Nanobody variants against a putative acyl carrier protein

The target is a putative acyl carrier protein from Enterobacteriaceae, possibly a single domain of it.

Target sequence: MVNREIVMDYILSCLQDLVENGVEIKPDSDLVNDLGLESIKVMDLLMMLEDRFDISIPINILLNVKPPAQLMETLLPWLENK

Starting nanobody, numbered sequentially along the chain: QVQLVESGGGSVQAGGSLRLSCAASGTLSNVLYFGWFRQAPGKEREGVAALKPEDGSTYYADSVKGRFTVSLDNAKNTVYLQMNSLKPEDTALYYCAALKVIVDPYGEQMLRFYWGQGTQVTVSA

The two are predicted to dock like this:
């Protein structure tokens, strides 16, 4: 069973690896405006999520994802159905 | 299904150049990005360069900007990575990737990575 806390912790851990040192990452941080992620870093994030959870990523993640919490909420239904 | 076959890897001295090729075949409609990733020993795979076939936009990791160029030959369905001014830290297994929109059995649009087997690049000091 996939726990919401586990999913959120992994997302934040991935973002910590992708974001410049010293930038604080919160569940409500904006991936582009607050964290400065460019397209190549977003592709890194998608790869990490696909590898960790062994799922195809819903396209909505590209269209609707702004903060880590929204990313988690978008992924959870697909992870629970796995 | 997308099949990706890399070539062009090898050994070169620092300051040298290599050109990697990635022949793409299979169902290539709805590919949003072609890209190059690399994995150095003991490190996680990281994005190096990407190209958006729709409009030709290119994107690069900061560590390779100005040195690497990604391009696409649509007639040959081949993606290239021109690597100039190579440094020892560029040593890695380089993977070609395609990020494609697929439709699952329930009609939902999903994103899927397709990967090549990788080609080794070694840069000696």
């Amino acid at each position: 069973m996939v726990n919401r806390e586990i999913v959120m912790d992994y997302i934040l851990s991935c973002l910590q690896d992708l974001v410049e040192n010293g930038v604080e990452i919160k569940p409500d941080s904006d991936l582009v405006n607050d964290l400065g992620l460019e397209s190549i870093k977003v592709m890194d994030l998608l790869m990490m999520l696909e590898d960790r959870f062994d799922i195809s990523i819903p396209i909505n993640i590209l269209l609707n994802v702004k903060p880590p919490a929204q990313l988690m909420e978008t992924l959870l239904p697909w992870l629970e159905n796995k | 299904q997308v099949q990706l076959v890399e070539s062009g890897g090898g050994s070169v001295q620092a300051g040298g150049s290599l050109r990697l090729s990635c022949a793409a075949s299979g169902t290539l409609s709805n590919v949003l990005y072609f890209g190059w990733f690399r994995q150095a020993p003991g490190k996680e795979r990281e994005g190096v360069a990407a190209l958006k076939p729709e409009d030709g936009s290119t994107y690069y990791a900061d560590s390779v900007k100005g040195r690497f160029t990604v391009s696409l030959d649509n007639a040959k369905n081949t993606v290239y990575l021109q690597m100039n001014s190579l440094k020892p830290e560029d040593t890695a297994l380089y993977y070609c990737a395609a990020l494609k929109v697929i439709v699952d059995p329930y009609g939902e649009q999903m994103l899927r990575f397709y990967w090549g087997q990788g080609t080794q690049v070694t840069v000696s000091a």

All structures and effects described here come from a predictive model, not from measurement, and real binding may differ.

1. L99F enlarges a CDR3 leucine of the nanobody that rests against the target's Met43. The variant scores below the starting design, which remains the parent. The model cannot place it reliably on the target, perhaps because a rigid ring fits less well beside Met43 than leucine does.

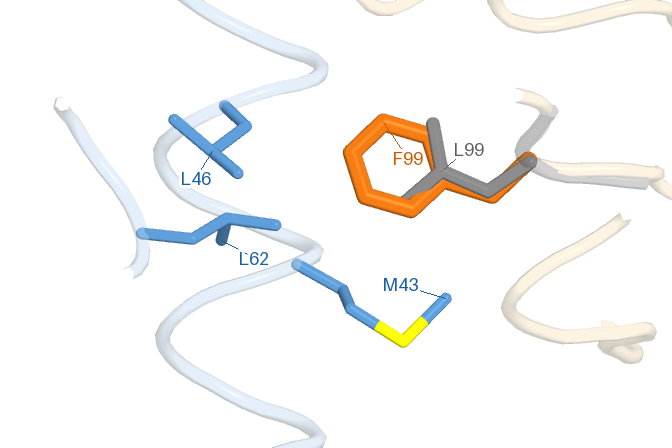
L99F near target Met43, Leu46 and Leu62, with the old side chain in gray, the new one in orange and target residues in blue. In every panel, a dashed line is a polar contact in that particular model; the discussion ignores those that don't recur across predictions.

2. Y33K+M110Q+F113M replaces three largely nonpolar contacts. CDR1 Tyr33 meets target Met43, while in CDR3 Met110 spans target Ser56, Ile57, Pro58 and Trp78, and Phe113 covers target Leu46, Met47 and Glu50. The calculation disfavors the combination, and the parent stays. Its position on the target is uncertain. Lysine and glutamine probably suit these greasy surfaces poorly, though the three effects cannot be separated.

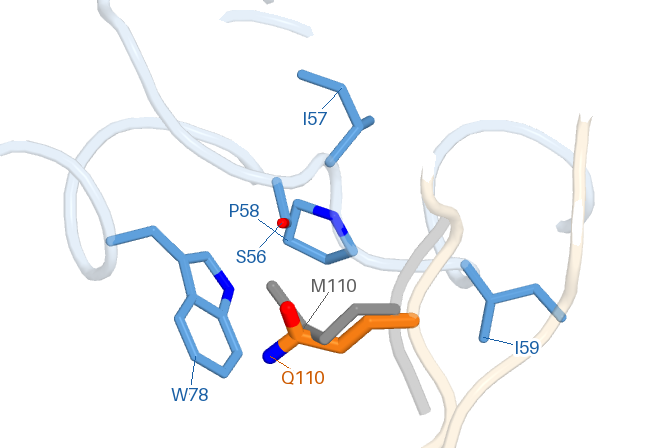
M110Q, overlaid on the parent's pose, with target Ser56, Ile57, Pro58, Ile59 and Trp78.

3. A50F+P53V+E108Y+L111I alters CDR2 and CDR3. Ala50 only grazes target Ile40 and Met43, Pro53 has no consistent contact, and Glu108 lies against target Trp78. Leu111 touches target Ile59 and Leu62 and forms a backbone-to-backbone hydrogen bond with target Ile57.

The variant comes out ahead in the prediction and becomes the parent. Phe50 now sits firmly against Ile40 and Met43, and Tyr108 keeps the Trp78 contact. Ile111 retains leucine's interactions and adds side-chain contact with target Leu46 and Ile57. Val53 makes no lasting contact, and the nanobody's framework Phe37 loses touch with Met43. Fuller hydrophobic burial is the likely explanation, but no single change can take the credit.

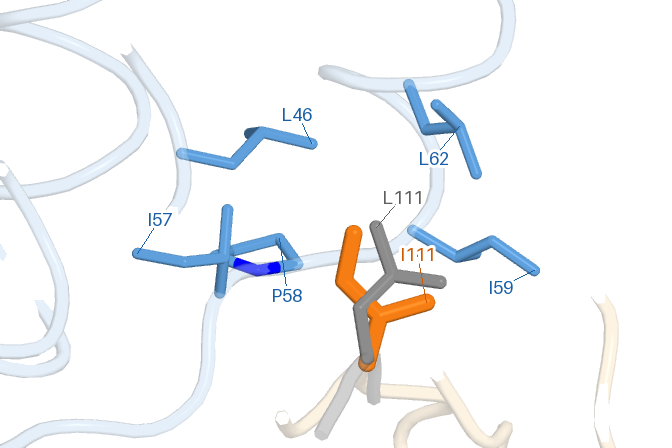
L111I among target Leu46, Ile57, Pro58, Ile59 and Leu62.

4. L99V+I102H+Q109Y+R112K falls entirely within CDR3. Leu99 contacts target Met43, and Gln109 both touches target Ile59 and hydrogen-bonds to it through the backbone. Ile102 brushes target Ser56, as does Arg112, which also skims target Glu50. The result is a large predicted loss, so the parent is kept. No dependable binding geometry emerges. Valine may be too short to reach Met43, although any of the four changes could contribute.

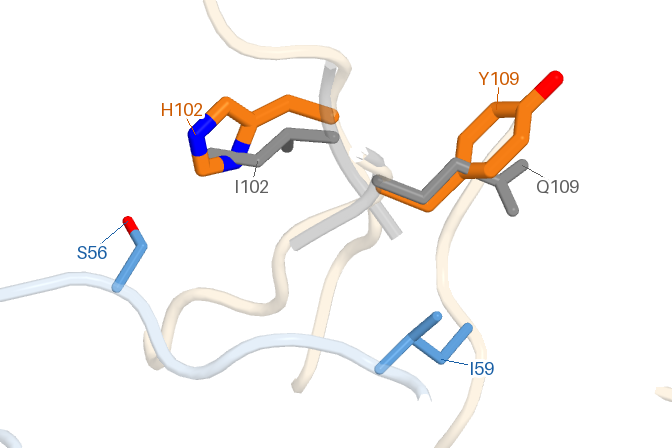
Q109Y and I102H near target Ser56 and Ile59.

5. M110Y+I111L puts a ring in place of the methionine spanning target Ser56 to Pro58 and Trp78. It also restores leucine where Ile111 meets target Leu46, Ile57, Ile59 and Leu62. This variant falls behind the parent in the prediction and is dropped. Its placement is unresolved. Leucine was compatible with the starting complex, which casts suspicion on tyrosine, though giving up isoleucine's extra contacts may also matter.

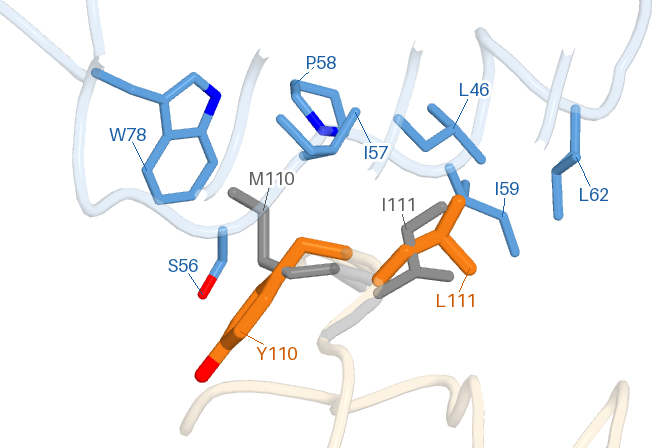
I111L and M110Y with target Leu46, Ser56, Ile57, Pro58, Ile59, Leu62 and Trp78.

6. F50Y+L99P changes two residues that share target Met43, with Phe50 also reaching target Ile40. The pair scores far below the parent and is not kept. The model finds no convincing arrangement of the complex. Proline removes a backbone NH and could distort the base of CDR3, while tyrosine may push a hydroxyl into a nonpolar contact.

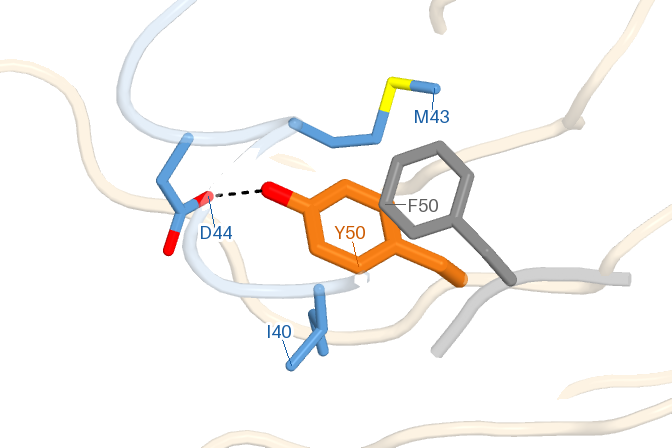
F50Y beside target Ile40, Met43 and Asp44.

7. D104S+M110F+I111T+R112F reworks CDR3. In the parent, Asp104 hydrogen-bonds to target Trp78, Met110 and Ile111 cover the target's Ser56 to Ile59 loop segment and nearby hydrophobic residues, and Arg112 lightly touches target Glu50 and Ser56. The calculation strongly disfavors this set, leaving the parent unchanged. New contacts cannot be assigned with confidence. Threonine is branched like isoleucine but smaller and polar, a plausible mismatch here, and position 110 again receives a ring in a losing variant.

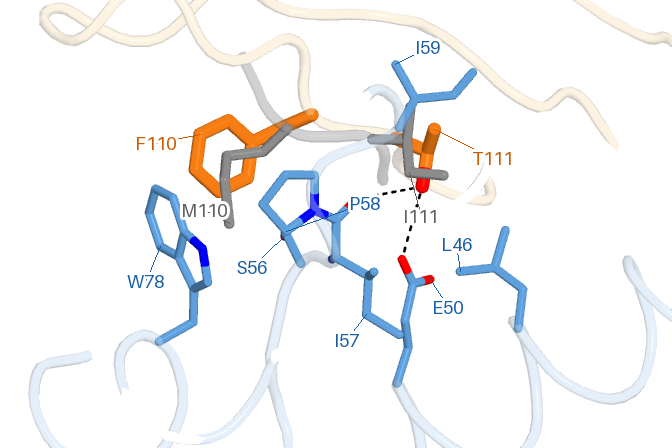
I111T and M110F with target Leu46, Glu50, Ser56, Ile57, Pro58, Ile59 and Trp78.

8. L32D+Y59R+F113L touches all three CDRs. Leu32 grazes target Leu62, and Tyr59 leans on target Ser39. Phe113 covers target Leu46, Met47 and Glu50, and its backbone hydrogen-bonds to that glutamate. The predicted loss is large, and the parent stands. The variant has no well-defined position on the target. Leucine may cover too little of the helix that Phe113 lies across, and a charge next to Leu62 could add to the cost.

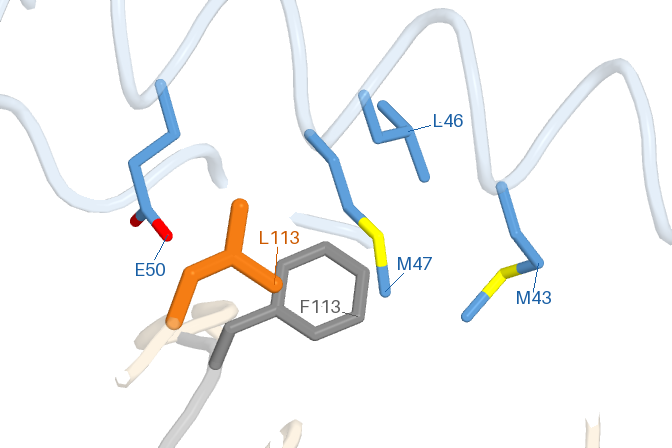
F113L with target Met43, Leu46, Met47 and Glu50.

9. D104Y+Y108I+Q109W replaces two CDR3 partners of target Trp78, the hydrogen-bonding Asp104 and the aromatic Tyr108, along with Gln109 at target Ile59. It scores below the parent and is set aside. The predicted pose is unreliable. The changes may disrupt the pairing with Trp78 or crowd Ile59, so extra hydrophobic bulk does not appear to be enough.

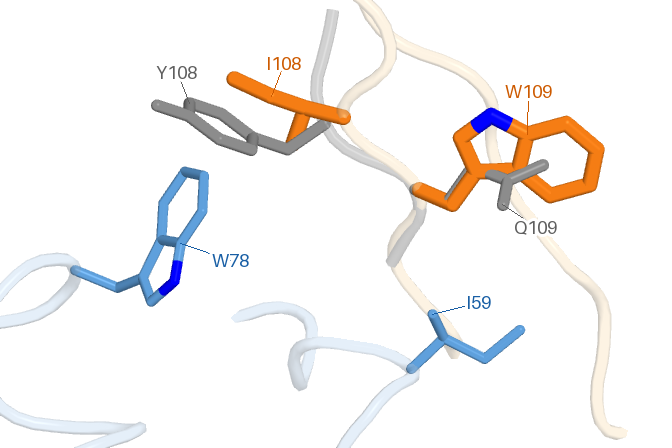
Q109W and Y108I near target Ile59 and Trp78.

10. Y59N shrinks the CDR2 residue that lies against target Ser39. The calculation favors it, and it is carried forward. Asn59 keeps the same contact. A compact polar amide may suit the small, polar serine better than a bulky ring, though no new hydrogen bond appears. Because the change is made alone, the predicted gain belongs to it.

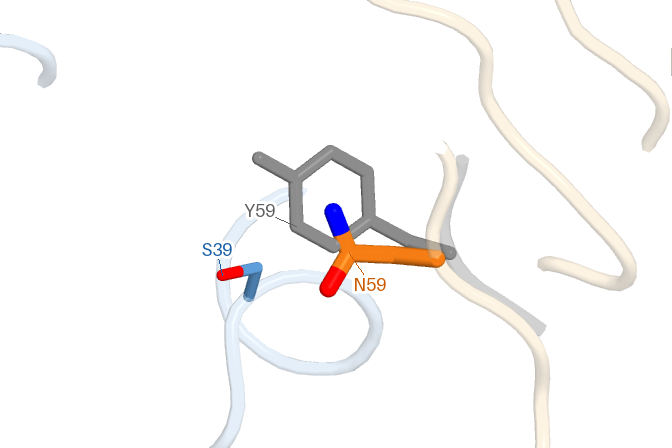
Y59N beside target Ser39.

11. S57V+V103I+Y106L changes one CDR2 and two CDR3 residues, none in regular contact with the target. The variant scores above the parent and replaces it. The new side chains also make no lasting contact, so the interface does not explain the gain. An effect on loop shape is possible.

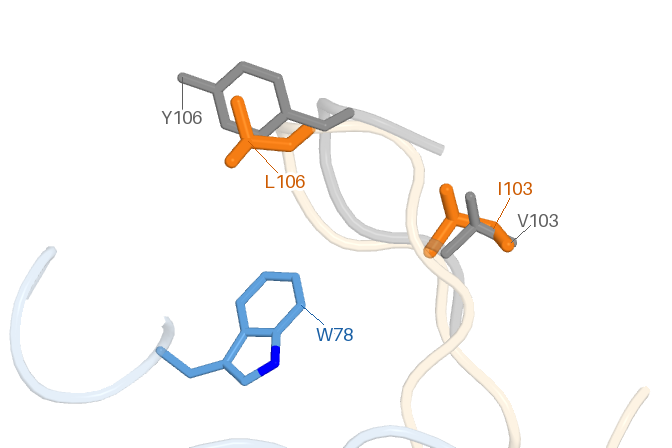
Y106L and V103I, with target Trp78.

12. L106I+Y108L alters CDR3 Leu106, which has no stable target partner, and Tyr108, which rests against target Trp78. The outcome is a predicted loss, and neither change is retained. Both Ile106 and Leu108 touch Trp78, so gaining a contact does not ensure a better design. Two aliphatic side chains may be a poor substitute for an aromatic ring against the indole.

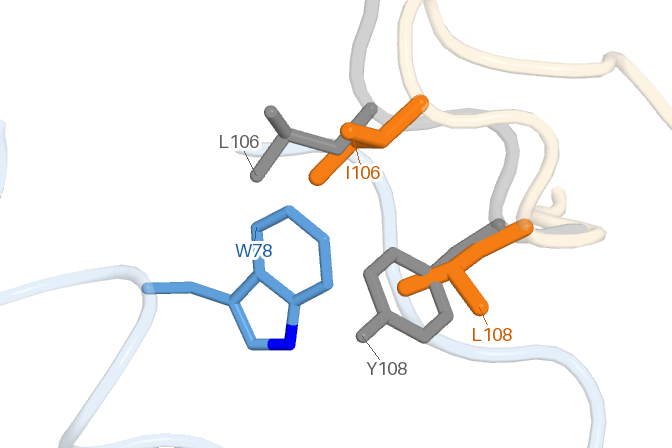
Y108L and L106I beside target Trp78.

13. K52R swaps one positive side chain for another at a CDR2 position that does not engage the target. It scores about level with the parent, and lysine stays. Arg52 finds no partner either, consistent with a conservative change outside the interface.

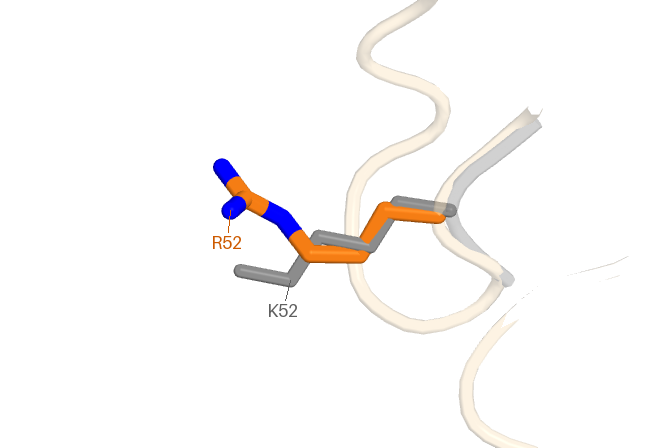
K52R, with no target residue near enough to be drawn.

14. S29D+F34L changes two CDR1 residues that lack persistent target contacts. It comes out ahead in the prediction and is the new parent. Neither Asp29 nor Leu34 engages the target, which leaves the gain unexplained by contacts. The cause may lie within the nanobody itself.

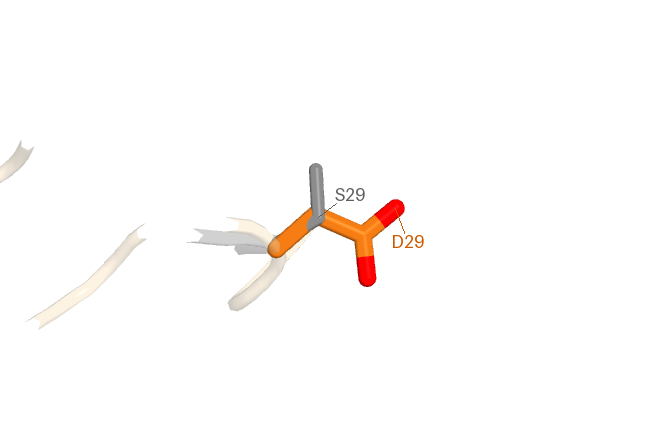
S29D, with no target residue within drawing range.

15. I103V+L106Y+F113L reverts two noncontacting CDR3 residues and replaces Phe113, which still lies across target Leu46, Met47 and Glu50. The variant finishes far behind in the prediction, and the parent is retained. The model cannot settle how it sits on the target. Val103 and Tyr106 were both present in earlier parents, and F113L also featured in the large loss of variant 8, making the missing ring the likeliest cause.

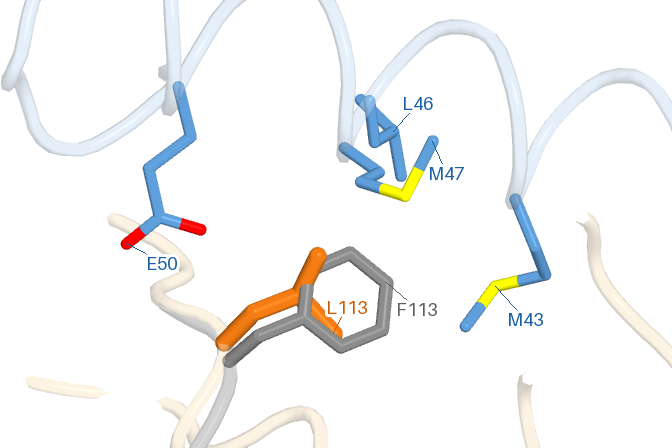
F113L against target Met43, Leu46, Met47 and Glu50.

16. L32N+V101R+R112L changes two marginal contacts and one substantial one. Leu32 skims target Ile59 and Leu62, and Val101 grazes Ile59. In this parent, Arg112 lies against target Glu50, forms a salt bridge with it and hydrogen-bonds to target Ser56. The calculation heavily disfavors the variant, which is discarded. No trustworthy pose results. Leucine cannot make arginine's polar interactions, and the other changes bring polar groups toward a hydrophobic patch, so either could be responsible.

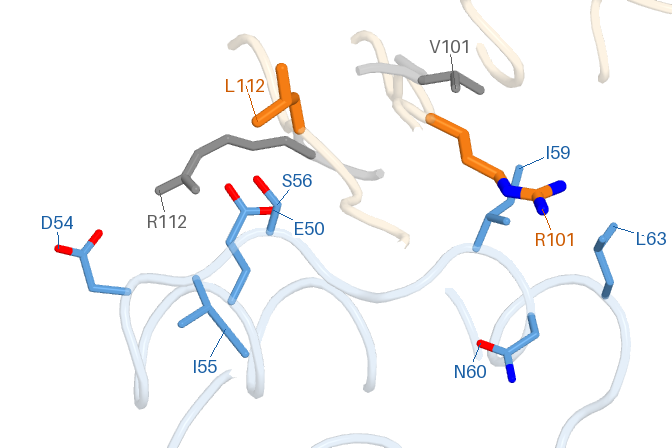
R112L and V101R, overlaid on the parent's pose, with target Glu50, Asp54, Ile55, Ser56, Ile59, Asn60 and Leu63.

The best design is variant 14, which carries S29D+F34L+A50F+P53V+S57V+Y59N+V103I+Y106L+E108Y+L111I. It scores far above the starting nanobody, and its interface is predicted with moderate confidence.

Best design: QVQLVESGGGSVQAGGSLRLSCAASGTLDNVLYLGWFRQAPGKEREGVAFLKVEDGVTNYADSVKGRFTVSLDNAKNTVYLQMNSLKPEDTALYYCAALKVIIDPLGYQMIRFYWGQGTQVTVSA

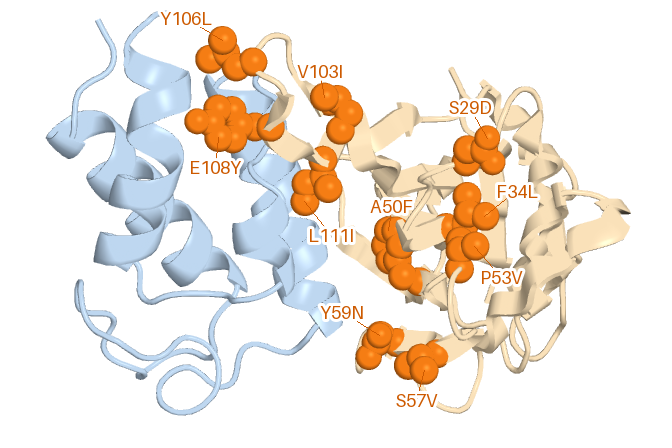
The whole complex, with the target in pale blue, the nanobody in pale orange and side chains that differ from the start as orange spheres.

The predictions favor a binder that covers the target's hydrophobic helical surface with well-fitted nonpolar side chains. Nanobody Tyr33, Phe37, Phe50 and Leu99 surround target Met43, while Phe37, Phe113 and Trp115 cover target Met47. In CDR3, the backbones of Gln109 and Ile111 pair with target Ile59 and Ile57. The preferred side chains there are a flexible methionine at 110, isoleucine at 111 and an aromatic at 108 beside target Trp78.

Polar groups are favored around this patch: nanobody Asp104 at target Trp78, Arg112 at target Glu50 and Ser56, and a small Asn59 at target Ser39. The framework adds a backbone hydrogen bond from Gly47 to target Asp44 and a salt bridge from Lys65 to target Glu38. Nanobody Asp62 places a like charge near Glu38, and no variant tests changing it.

The calculations argue against replacing nanobody Leu99, Met110, Arg112 or Phe113, putting large rings at 109, or bringing polar side chains onto the hydrophobic patch. Of these warnings, only L99F is tested alone, so the rest are inferences from combined changes.